Antibody Fv design against a ribonuclease P protein

The binder, an antibody Fv, covers a largely helical surface on the ribonuclease P protein component of a Betaproteobacteria bacterium. This surface centres on a leucine-rich helical stretch and the polar loop after it, with parts of both ends of the chain alongside. All structures and outcomes here are computed from predicted models of the interface, not measured.

Target sequence: MRSSSRFRFSVKQRLRRKAQITPVLARGRSASAGGMQLHSMPNDSGPRLGVIAGRHAWPRAVDRNRFRRLAREVFRLLQHRLQRRDYIVRARNPQRGEPSGAEIGKLLAIWCKTNGE

Starting design: VH: EVKLVESGGGLVKPGGSLKLSCAASGFTFSSYNMSWVRQTPEKRLEWVVSIQNDGNEYYLDSVKGRFTVSRDNARNILYLQMTSLRSEDTAMYFCAREKLVPGTLYFYMDVWGAGTSVTVSS VL: DVLMTQTPLSLPVSLGDQASISCRSSQTSPLLKYLMSVDWFLQKPGQSPKLLIYKTSNRFSGVPDRFSGSGSGTDFTLKISRVEAEDLGVYYCFQSVKLPPTFGGGTKLEIK

The predicted pose of the binder on its target:
């Protein structure tokens, strides 16, 4: 029996385009923890993730890409615990060295206690 | 008092269908994620399906396509529609409430029903 | 899938003894090891499982303080400081961090 592919992070779960991201940033709820920001907005389909790591805050591309990969990996692992929302994770001051999955997990958890307001 | 009561179990032939119910009381049912967990005759516990308060459903691979979870928040009832039943589906079926650890993404099954028995036999 | 391996399968004790039950997960990825936690259940004959410990070390409401949980990564332990007759039954560990959620095979705590 094949492993279930529903536990993978698919392309349709990614928020990449400006048209997908802008509404969440403009009208979504926001929260902060550990030097990161989370914006989120209800949707009809299931949890989706966008990751913002801008050059202004993160000059080196290798650091931005590491943050994006970590955020996606955390999301893939934890998505069954998230609500039907579009999530945008933004880090303003990236930590040097190994990024903390715990910090990203705590940020994503902020909405869990409200059970999808 | 938080209470979960399962019903609808029985004896069914392979390939048959059965619909289980779980009546919930003593809490705001619509606010909680719910699970079905089964216990085989060998006493192994196996998670079967979860349904979130917002309607997202997650299935064990071996039951995907054969079992369907649903909830009626107006009546406080959790359902499990089982089809294409196999002998390996023989088990005691429990419903459970999932409770959130505040400030985390961690859920745990804090309240269980007493279970309803399903036997799939020729 | 994450395999949860409990040892021992059977644990004979005298009343008043300390008891220790081990639960080990098969997953080794760094992120999963960091996030892993287990819950512990006790099932007495003819009953549904009852929650004892959630998120590795938190005692559920009404659970006596002789029960304690610990561990991280892949190795988790349930300890009972002084076994009483009401503690007899089958203990299961459980992870719900990675889908599918999985139970250990059980440890039967019984009188010598």
């Amino acid at each position: 029996m094949r492993s279930s592919s529903r536990f993978r992070f698919s392309v349709k779960q990614r928020l990449r385009r400006k048209a997908q991201i802008t509404p969440v940033l403009a009208r979504g709820r926001s929260a902060s923890a550990g030097g990161m920001q989370l914006h989120s907005m209800p949707n009809d389909s299931g949890p989706r993730l966008g990751v913002i790591a801008g050059r202004h805050a993160w000059p080196r591309a290798v650091d931005r890409n590491r943050f994006r990969r970590l955020a996606r990996e955390v999301f893939r692992l934890l998505q069954h615990r998230l609500q039907r929302r579009d999530y945008i994770v933004r880090a303003r001051n990236p930590q040097r060295g190994e990024p903390s999955g715990a910090e990203i997990g705590k940020l994503l958890a902020i909405w869990c206690k409200t059970n999808g307001e | 008092e938080v209470k979960l009561v399962e019903s609808g179990g029985g004896l069914v032939k392979p390939g048959g269908s059965l619909k289980l119910s779980c009546a919930a009381s003593g809490f705001t049912f619509s606010s909680y994620n719910m699970s079905w967990v089964r216990q085989t005759p060998e006493k192994r516990l196996e998670w079967v399906v979860s349904i979130q308060n917002d309607g997202n459903e997650y299935y064990l691979d071996s039951v995907k396509g054969r079992f369907t979870v649903s909830r009626d928040n107006a009546r406080n009832i959790l359902y499990l529609q089982m089809t294409s039943l196999r002998s390996e589906d023989t088990a005691m079926y429990f419903c459970a409430r999932e409770k959130l650890v505040p400030g985390t993404l961690y859920f745990y099954m804090d309240v269980w029903g007493a279970g309803t028995s399903v036997t799939v036999s020729s | 899938d994450v395999l949860m391996t409990q040892t021992p399968l059977s644990l004979p004790v005298s009343l008043g003894d300390q008891a220790s039950i081990s639960c080990r997960s098969s997953q080794t990825s760094p992120l999963l090891k960091y996030l892993m936690s287990v819950d512990w259940f006790l099932q007495k004959p003819g009953q549904s499982p009852k929650l004892l410990i959630y998120k590795t070390s938190n005692r559920f409401s009404g659970v006596p303080d002789r029960f304690s949980g610990s561990g991280s990564g892949t190795d988790f332990t349930l300890k009972i400081s002084r076994v009483e007759a009401e503690d007899l039954g089958v203990y299961y560990c459980f992870q719900s961090v990675k889908l599918p959620p999985t139970f250990g095979g059980g440890t039967k705590l019984e009188i010598k």

Binder residues carry the prefix H: for the heavy chain or L: for the light chain, and target residues have no prefix. Numbering is sequential along each chain rather than following an antibody scheme.

At the start, CDR-H2 lies along target residues H80 to R84, and CDR-H3 reaches L78, R81, L82 and C112. CDR-L1 covers E73, V74 and L77, while CDR-L3 meets F7, L77, H80 and R81. Each mutant is made from, and compared with, the best design so far, called the working design.

1. Two swaps in CDR-H2 come together: Q to L at position H:52 and Y to W at position H:58. The glutamine hydrogen-bonds to the backbone of H80 and L82, and the tyrosine rests against H80. The mutant outperforms the start in silico and becomes the working design. H:L52 only grazes the target, but H:W58 spans F7, Q79 and H80, and H:N53 gains a hydrogen bond to Q83. The broader ring may more than repay the lost glutamine bonds, though neither swap is tested alone.

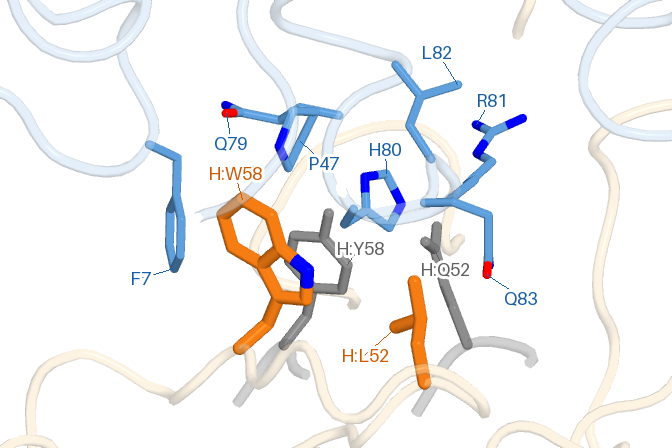
Q to L at H:52 and Y to W at H:58 near F7 and Q79 to Q83, with old side chains gray, new ones orange and target residues blue. The close-ups each come from a single predicted structure, whose polar contacts are dashed; some don't hold up in repeat predictions, and the text doesn't count them.

2. This mutant has N to S at position H:56 and W to Y at position H:58. The asparagine lies against R84, and the tryptophan against F7, Q79 and H80. Predicted binding is weaker, so neither swap is kept. H:S56 hydrogen-bonds to R84, but the restored tyrosine reaches only H80, and the bond from H:N53 to Q83 disappears. The smaller ring's reduced coverage is a plausible cause.

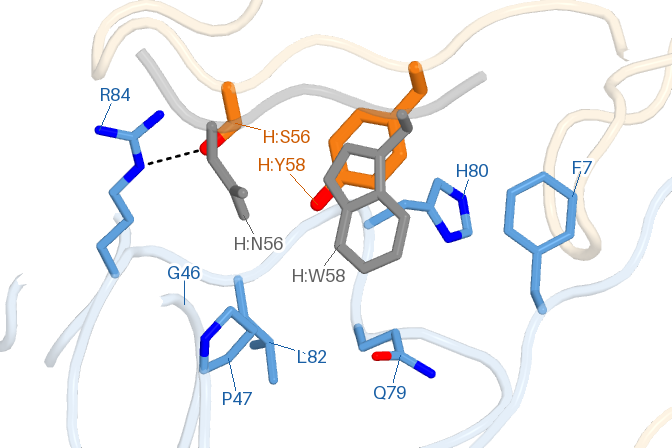
N to S at H:56 and W to Y at H:58, with F7, Q79, H80 and R84.

3. D to E at position H:54 is paired with L to R at position L:99. The aspartate contacts Q83 and R84 and hydrogen-bonds to the R84 backbone, while the leucine sits against F7 and H80. The pair underperforms by a wide margin in silico and is dropped. H:E54 retains only Q83 and L:R99 only H80, and neighbouring L:P100 also loses F7. New contacts from H:L52 and H:W58 do not compensate. The longer acid may miss the backbone bond, and arginine may suit the nonpolar F7 poorly, but their shares cannot be separated.

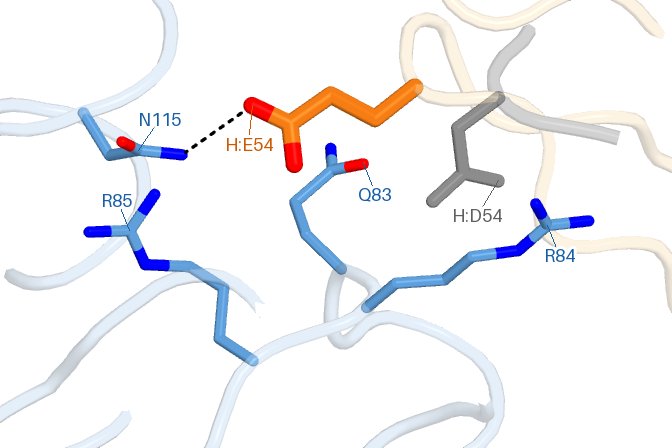
D to E at H:54, with Q83, R84, R85 and N115.

4. The swap is S to K at position L:96, in CDR-L3, where the serine's backbone hydrogen-bonds to H80. Predicted binding is about the same, and the serine stays. Lysine preserves that bond and leans against H80, while H:L105 loses its packing with R81. A bond made by the main chain probably depends little on the side chain.

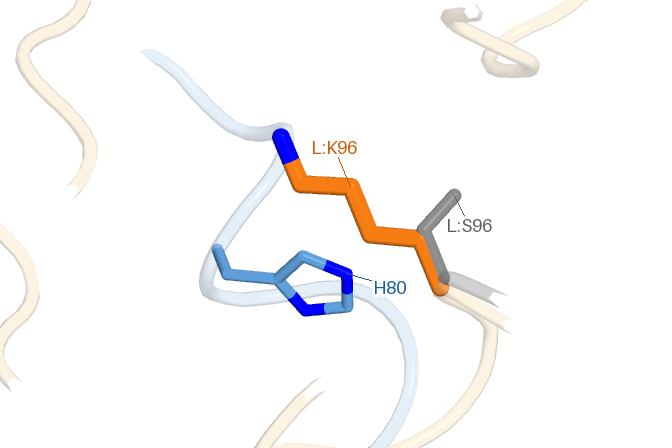
S to K at L:96, beside H80.

5. Here L to I at position H:105 accompanies K to I at position L:98. The CDR-H3 leucine touches L78, R81, W111, C112 and N115, and the lysine lies on L77, near the like-charged R76. This mutant underperforms in silico and is set aside. H:I105 keeps a backbone hydrogen bond to R81 but otherwise meets only L78 and A109. L:I98 merely brushes H80, and L:S96 gains a bond to R81. Lost packing at either site may outweigh any relief of charge repulsion.

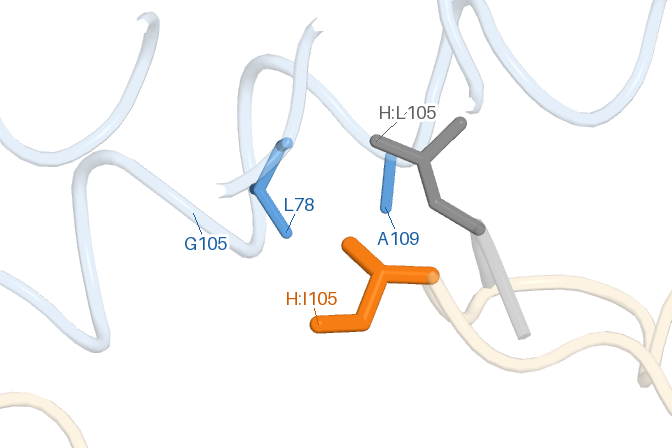
L to I at H:105, with L78, G105 and A109, and the old binder overlaid on the new pose.

6. F to L at position H:107 replaces a CDR-H3 ring that rests on R81. The mutant comes out level with the working design in silico and is not adopted. Leucine also contacts R81, although H:L105 loses its packing there. A medium-sized nonpolar side chain seems able to stand in for the ring.

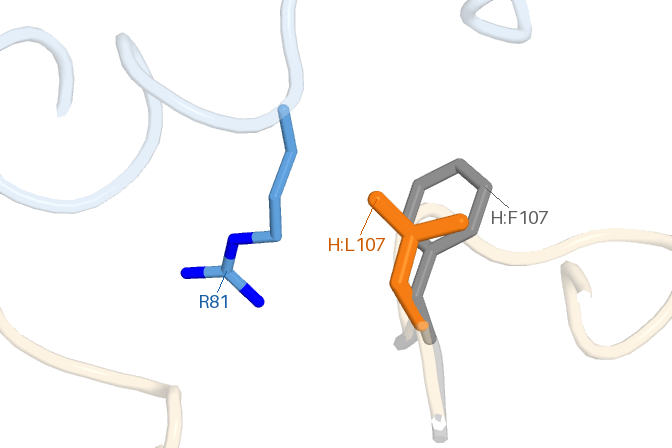
F to L at H:107, beside R81.

7. Y to P at position H:106 changes a CDR-H3 residue that has only glancing contact with R81. Predicted binding is far weaker, and the tyrosine is retained. Proline touches R81 just as lightly. In CDR-H2, H:N53 loses its bond to Q83, and a backbone bond to R84 passes from H:G55 to H:D54. The local contacts do not explain so large a loss. Proline may distort the loop, or the tyrosine may support the binder's own structure.

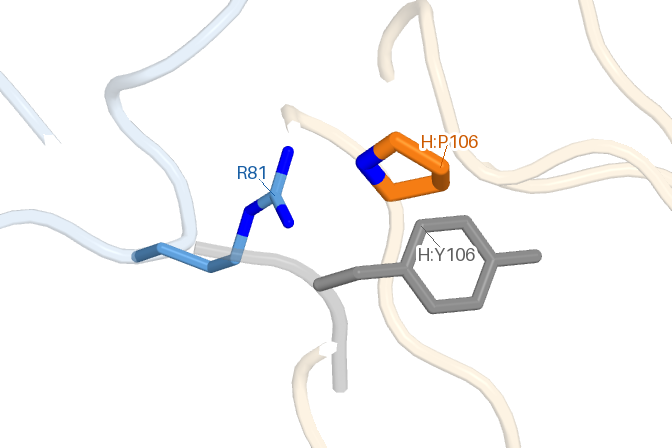
Y to P at H:106, beside R81.

8. S to A at position L:96 removes the hydroxyl from the serine whose backbone bonds to H80. There is no appreciable change in predicted binding, so the working design stands. The alanine backbone bonds to H80 and R81, and the packing of H:L105 with R81 again drops out. Together with the lysine result, this suggests that the position works mainly through its backbone.

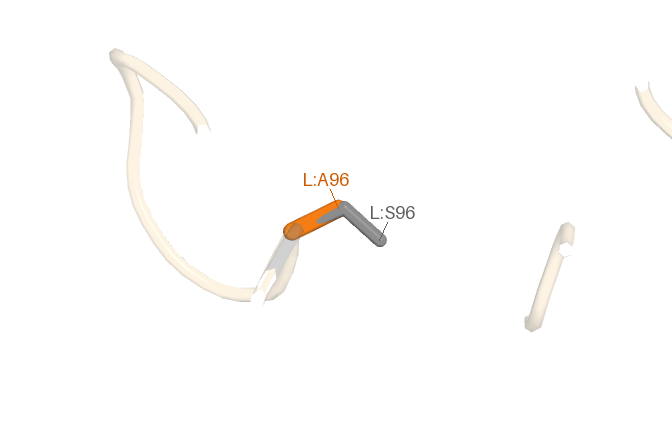
S to A at L:96, with no target residue near enough to be drawn.

9. The swaps are L to I at position H:52 and L to R at position L:35. The heavy-chain leucine skims H80, R81 and L82, whereas the CDR-L1 leucine nestles against L77 and L108. In silico the mutant underperforms badly, and it is discarded. H:I52 remains marginal, and L:R35 finds no lasting contact with the target. L:S96 gains a bond to R81 as H:L105 loses packing there. Putting a charge where leucine met two nonpolar side chains is the likelier cause, although the isoleucine may contribute.

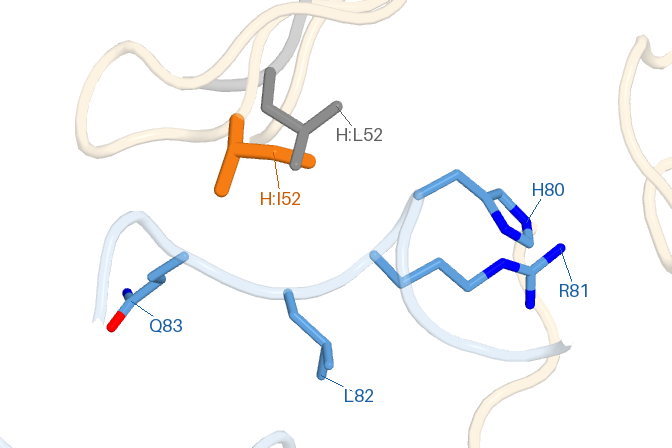
L to I at H:52, with H80, R81, L82 and Q83.

10. L to P at position L:35 alters the same contact with L77 and L108, now as a single swap. Predicted binding is much weaker, and the leucine stays. Proline makes no stable contact, L:L31 loses E73, H:L105 loses packing with R81, and the CDR-H2 bonds rearrange. Both replacements tried here give up the leucine's nonpolar contacts, which suggests that these matter. Proline may also change the shape of CDR-L1.

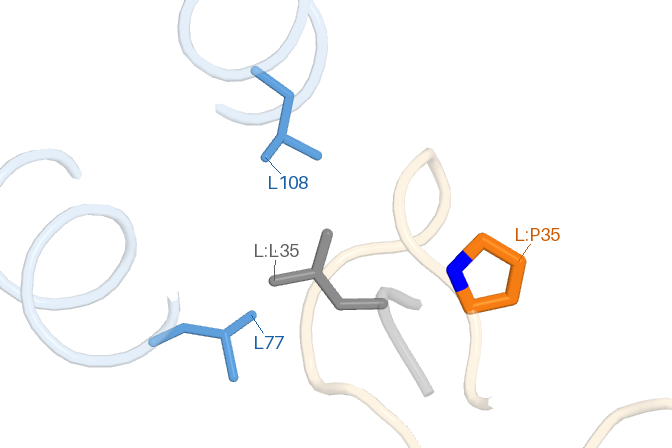
L to P at L:35, with L77 and L108.

11. Y to E at position L:34 replaces a CDR-L1 ring lying against I104 and L108. Predicted binding is stronger, and this mutant becomes the working design. The glutamate hydrogen-bonds to S100 and to the backbone of G101 and A102, fitting closely against those two residues. L:L35 now touches A102, and L:S96 gains a bond to R81. G101 and A102 begin a helix, where backbone NH groups lack their usual partners and the helix dipole favors negative charge. The carboxylate probably caps this helix end.

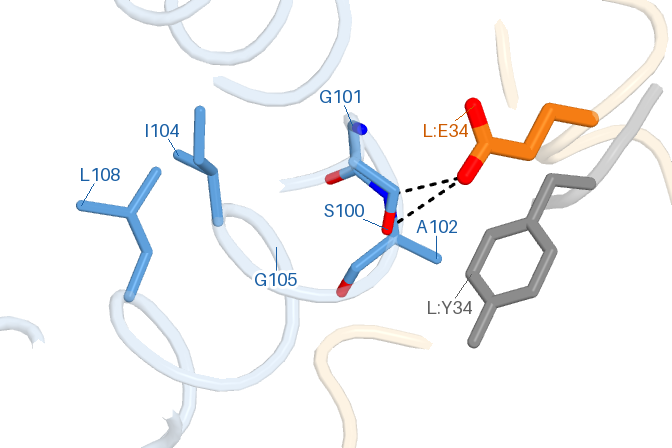
Y to E at L:34, with S100, G101, A102, I104 and L108.

12. In CDR-H1, Y to W at position H:32 enlarges a residue that scarcely reaches T114 and G116. The two designs perform alike in silico, and the swap is not carried forward. Tryptophan settles against N115 and G116. These lie in the target's C-terminal tail, which may be too mobile for extra contact to count for much.

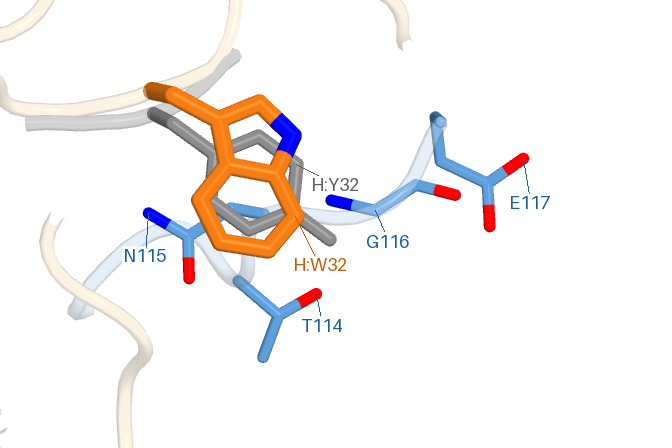
Y to W at H:32, with T114, N115, G116 and E117.

13. Y to T at position H:59 shrinks a CDR-H2 residue in faint contact with R6 and F7. Predicted binding is essentially unchanged, and the working design keeps its tyrosine. Threonine only grazes F7. Neither side chain engages the target closely, which probably explains the tolerance.

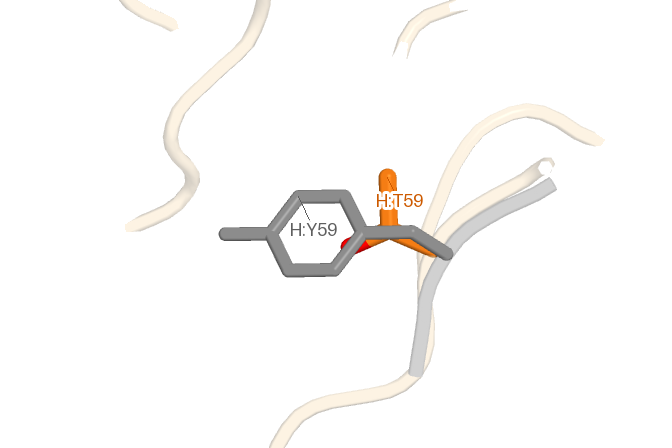
Y to T at H:59, with no target residue close enough to show.

14. This mutant combines F to R at position H:107 with L to Y at position L:31. The phenylalanine contacts R81 and C112, and the leucine sits among E73, V74 and L77. The combination underperforms heavily in silico and is rejected. H:R107 bonds to the R81 backbone and forms a salt bridge with E117, while L:Y31 meets L70, E73 and I104. The whole pose shifts: H:L105 and L:L35 find new partners, but H:L100 loses C112, H:L105 loses A109 and L:L32 loses L77. Either swap could be disturbing the nonpolar fit, and the new polar bonds apparently cannot make up for it.

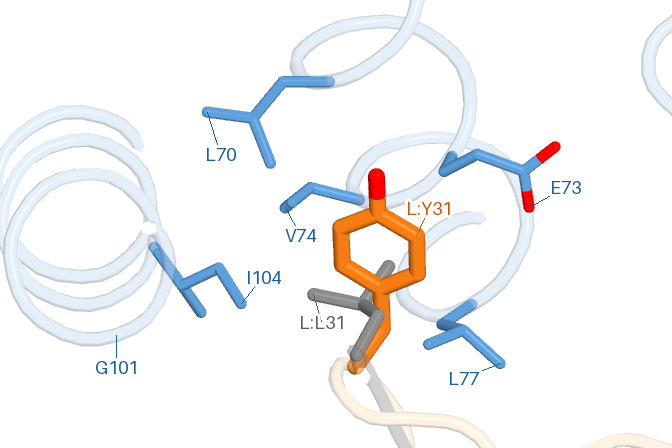
L to Y at L:31, with L70, E73, V74, L77 and I104.

15. N to S at position H:56 is made alone, at the asparagine that lies against R84. Predicted binding holds about steady, and the asparagine remains. Serine hydrogen-bonds to R84, and H:W58 loses contact with F7. This points to the removal of tryptophan as the cause in mutant 2, although the background now differs at L:34. It also suggests that the tryptophan's value does not rest on F7 alone.

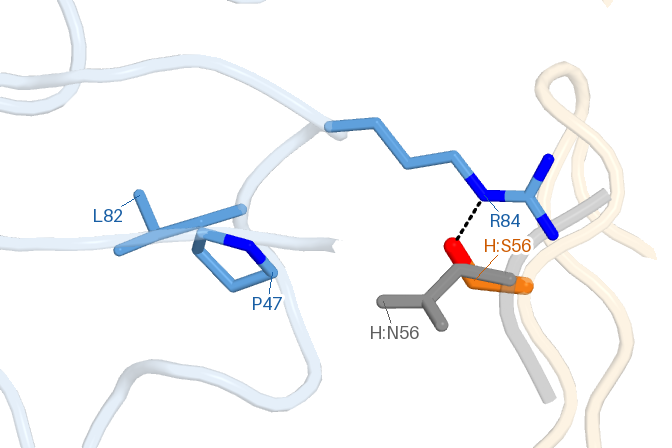
N to S at H:56, with P47, L82 and R84.

16. N to V at position H:53 comes with L to F at position L:31. The asparagine now only brushes Q83 and K113, while the leucine contacts E73, V74 and L77. The result is far weaker predicted binding, and both swaps are dropped. H:V53 hardly reaches T114. L:F31 meets L70 and E73 but leaves V74 and L77, and L:E34 loses its close fit with G101. The resemblance to mutant 14 suggests that an aromatic ring fits poorly at L:31, though neither ring is tested alone.

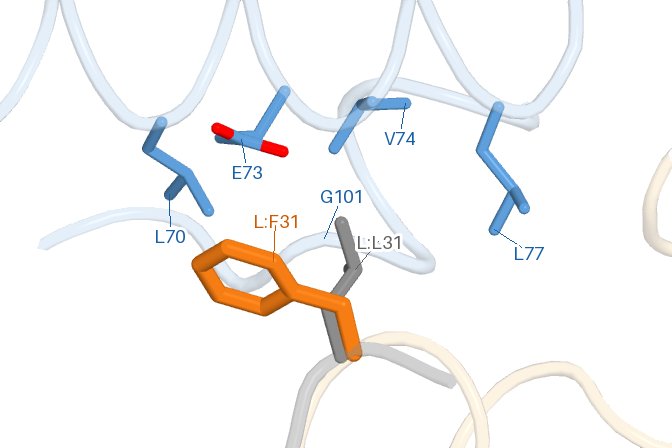
L to F at L:31, with L70, E73, V74, L77 and G101.

The best design overall is mutant 11, which carries Q to L at position H:52, Y to W at position H:58 and Y to E at position L:34. It far outperforms the start in silico, and its interface is predicted with moderate confidence.

Final design: VH: EVKLVESGGGLVKPGGSLKLSCAASGFTFSSYNMSWVRQTPEKRLEWVVSILNDGNEWYLDSVKGRFTVSRDNARNILYLQMTSLRSEDTAMYFCAREKLVPGTLYFYMDVWGAGTSVTVSS VL: DVLMTQTPLSLPVSLGDQASISCRSSQTSPLLKELMSVDWFLQKPGQSPKLLIYKTSNRFSGVPDRFSGSGSGTDFTLKISRVEAEDLGVYYCFQSVKLPPTFGGGTKLEIK

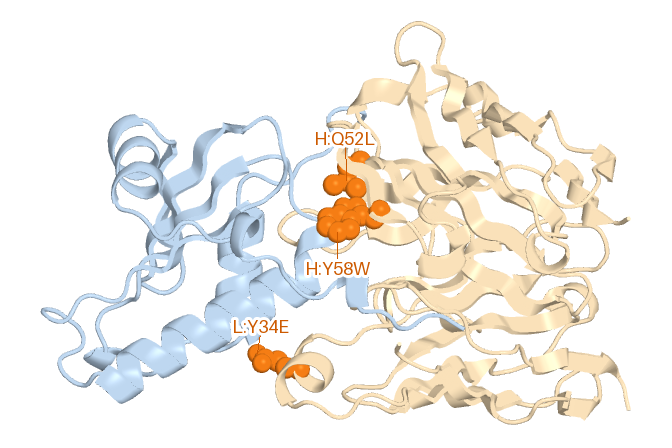
The whole final complex, with the target pale blue, the binder pale orange and the side chains that differ from the start as orange spheres.

The predictions favor a binder with a nonpolar centre and well-placed polar groups at its edges. Leucines supply much of the centre: L:L31 against E73, V74 and L77, L:L35 beside A102, and H:L105 among L78, R81, L82, L108, A109 and C112. Near F7, Q79 and H80, the favored arrangement is a broad ring at H:58, introduced together with leucine at H:52, and a leucine at L:99. At the edges, the clearest single gain is glutamate at L:34, facing S100 and the helix start at G101 and A102. On the other side, the short acid H:D54 and the backbone of H:G55 bond to R84.

Predicted binding changes little with leucine at H:107, lysine or alanine at L:96, or the swaps tried at H:32, H:56 and H:59. The predictions argue most directly against proline at H:106 or L:35. With less certainty, because the swaps come in pairs, they also disfavor aromatic rings at L:31, isoleucine at H:105, a longer acid at H:54, and arginine in place of the nonpolar residues at L:35, L:99 or H:107.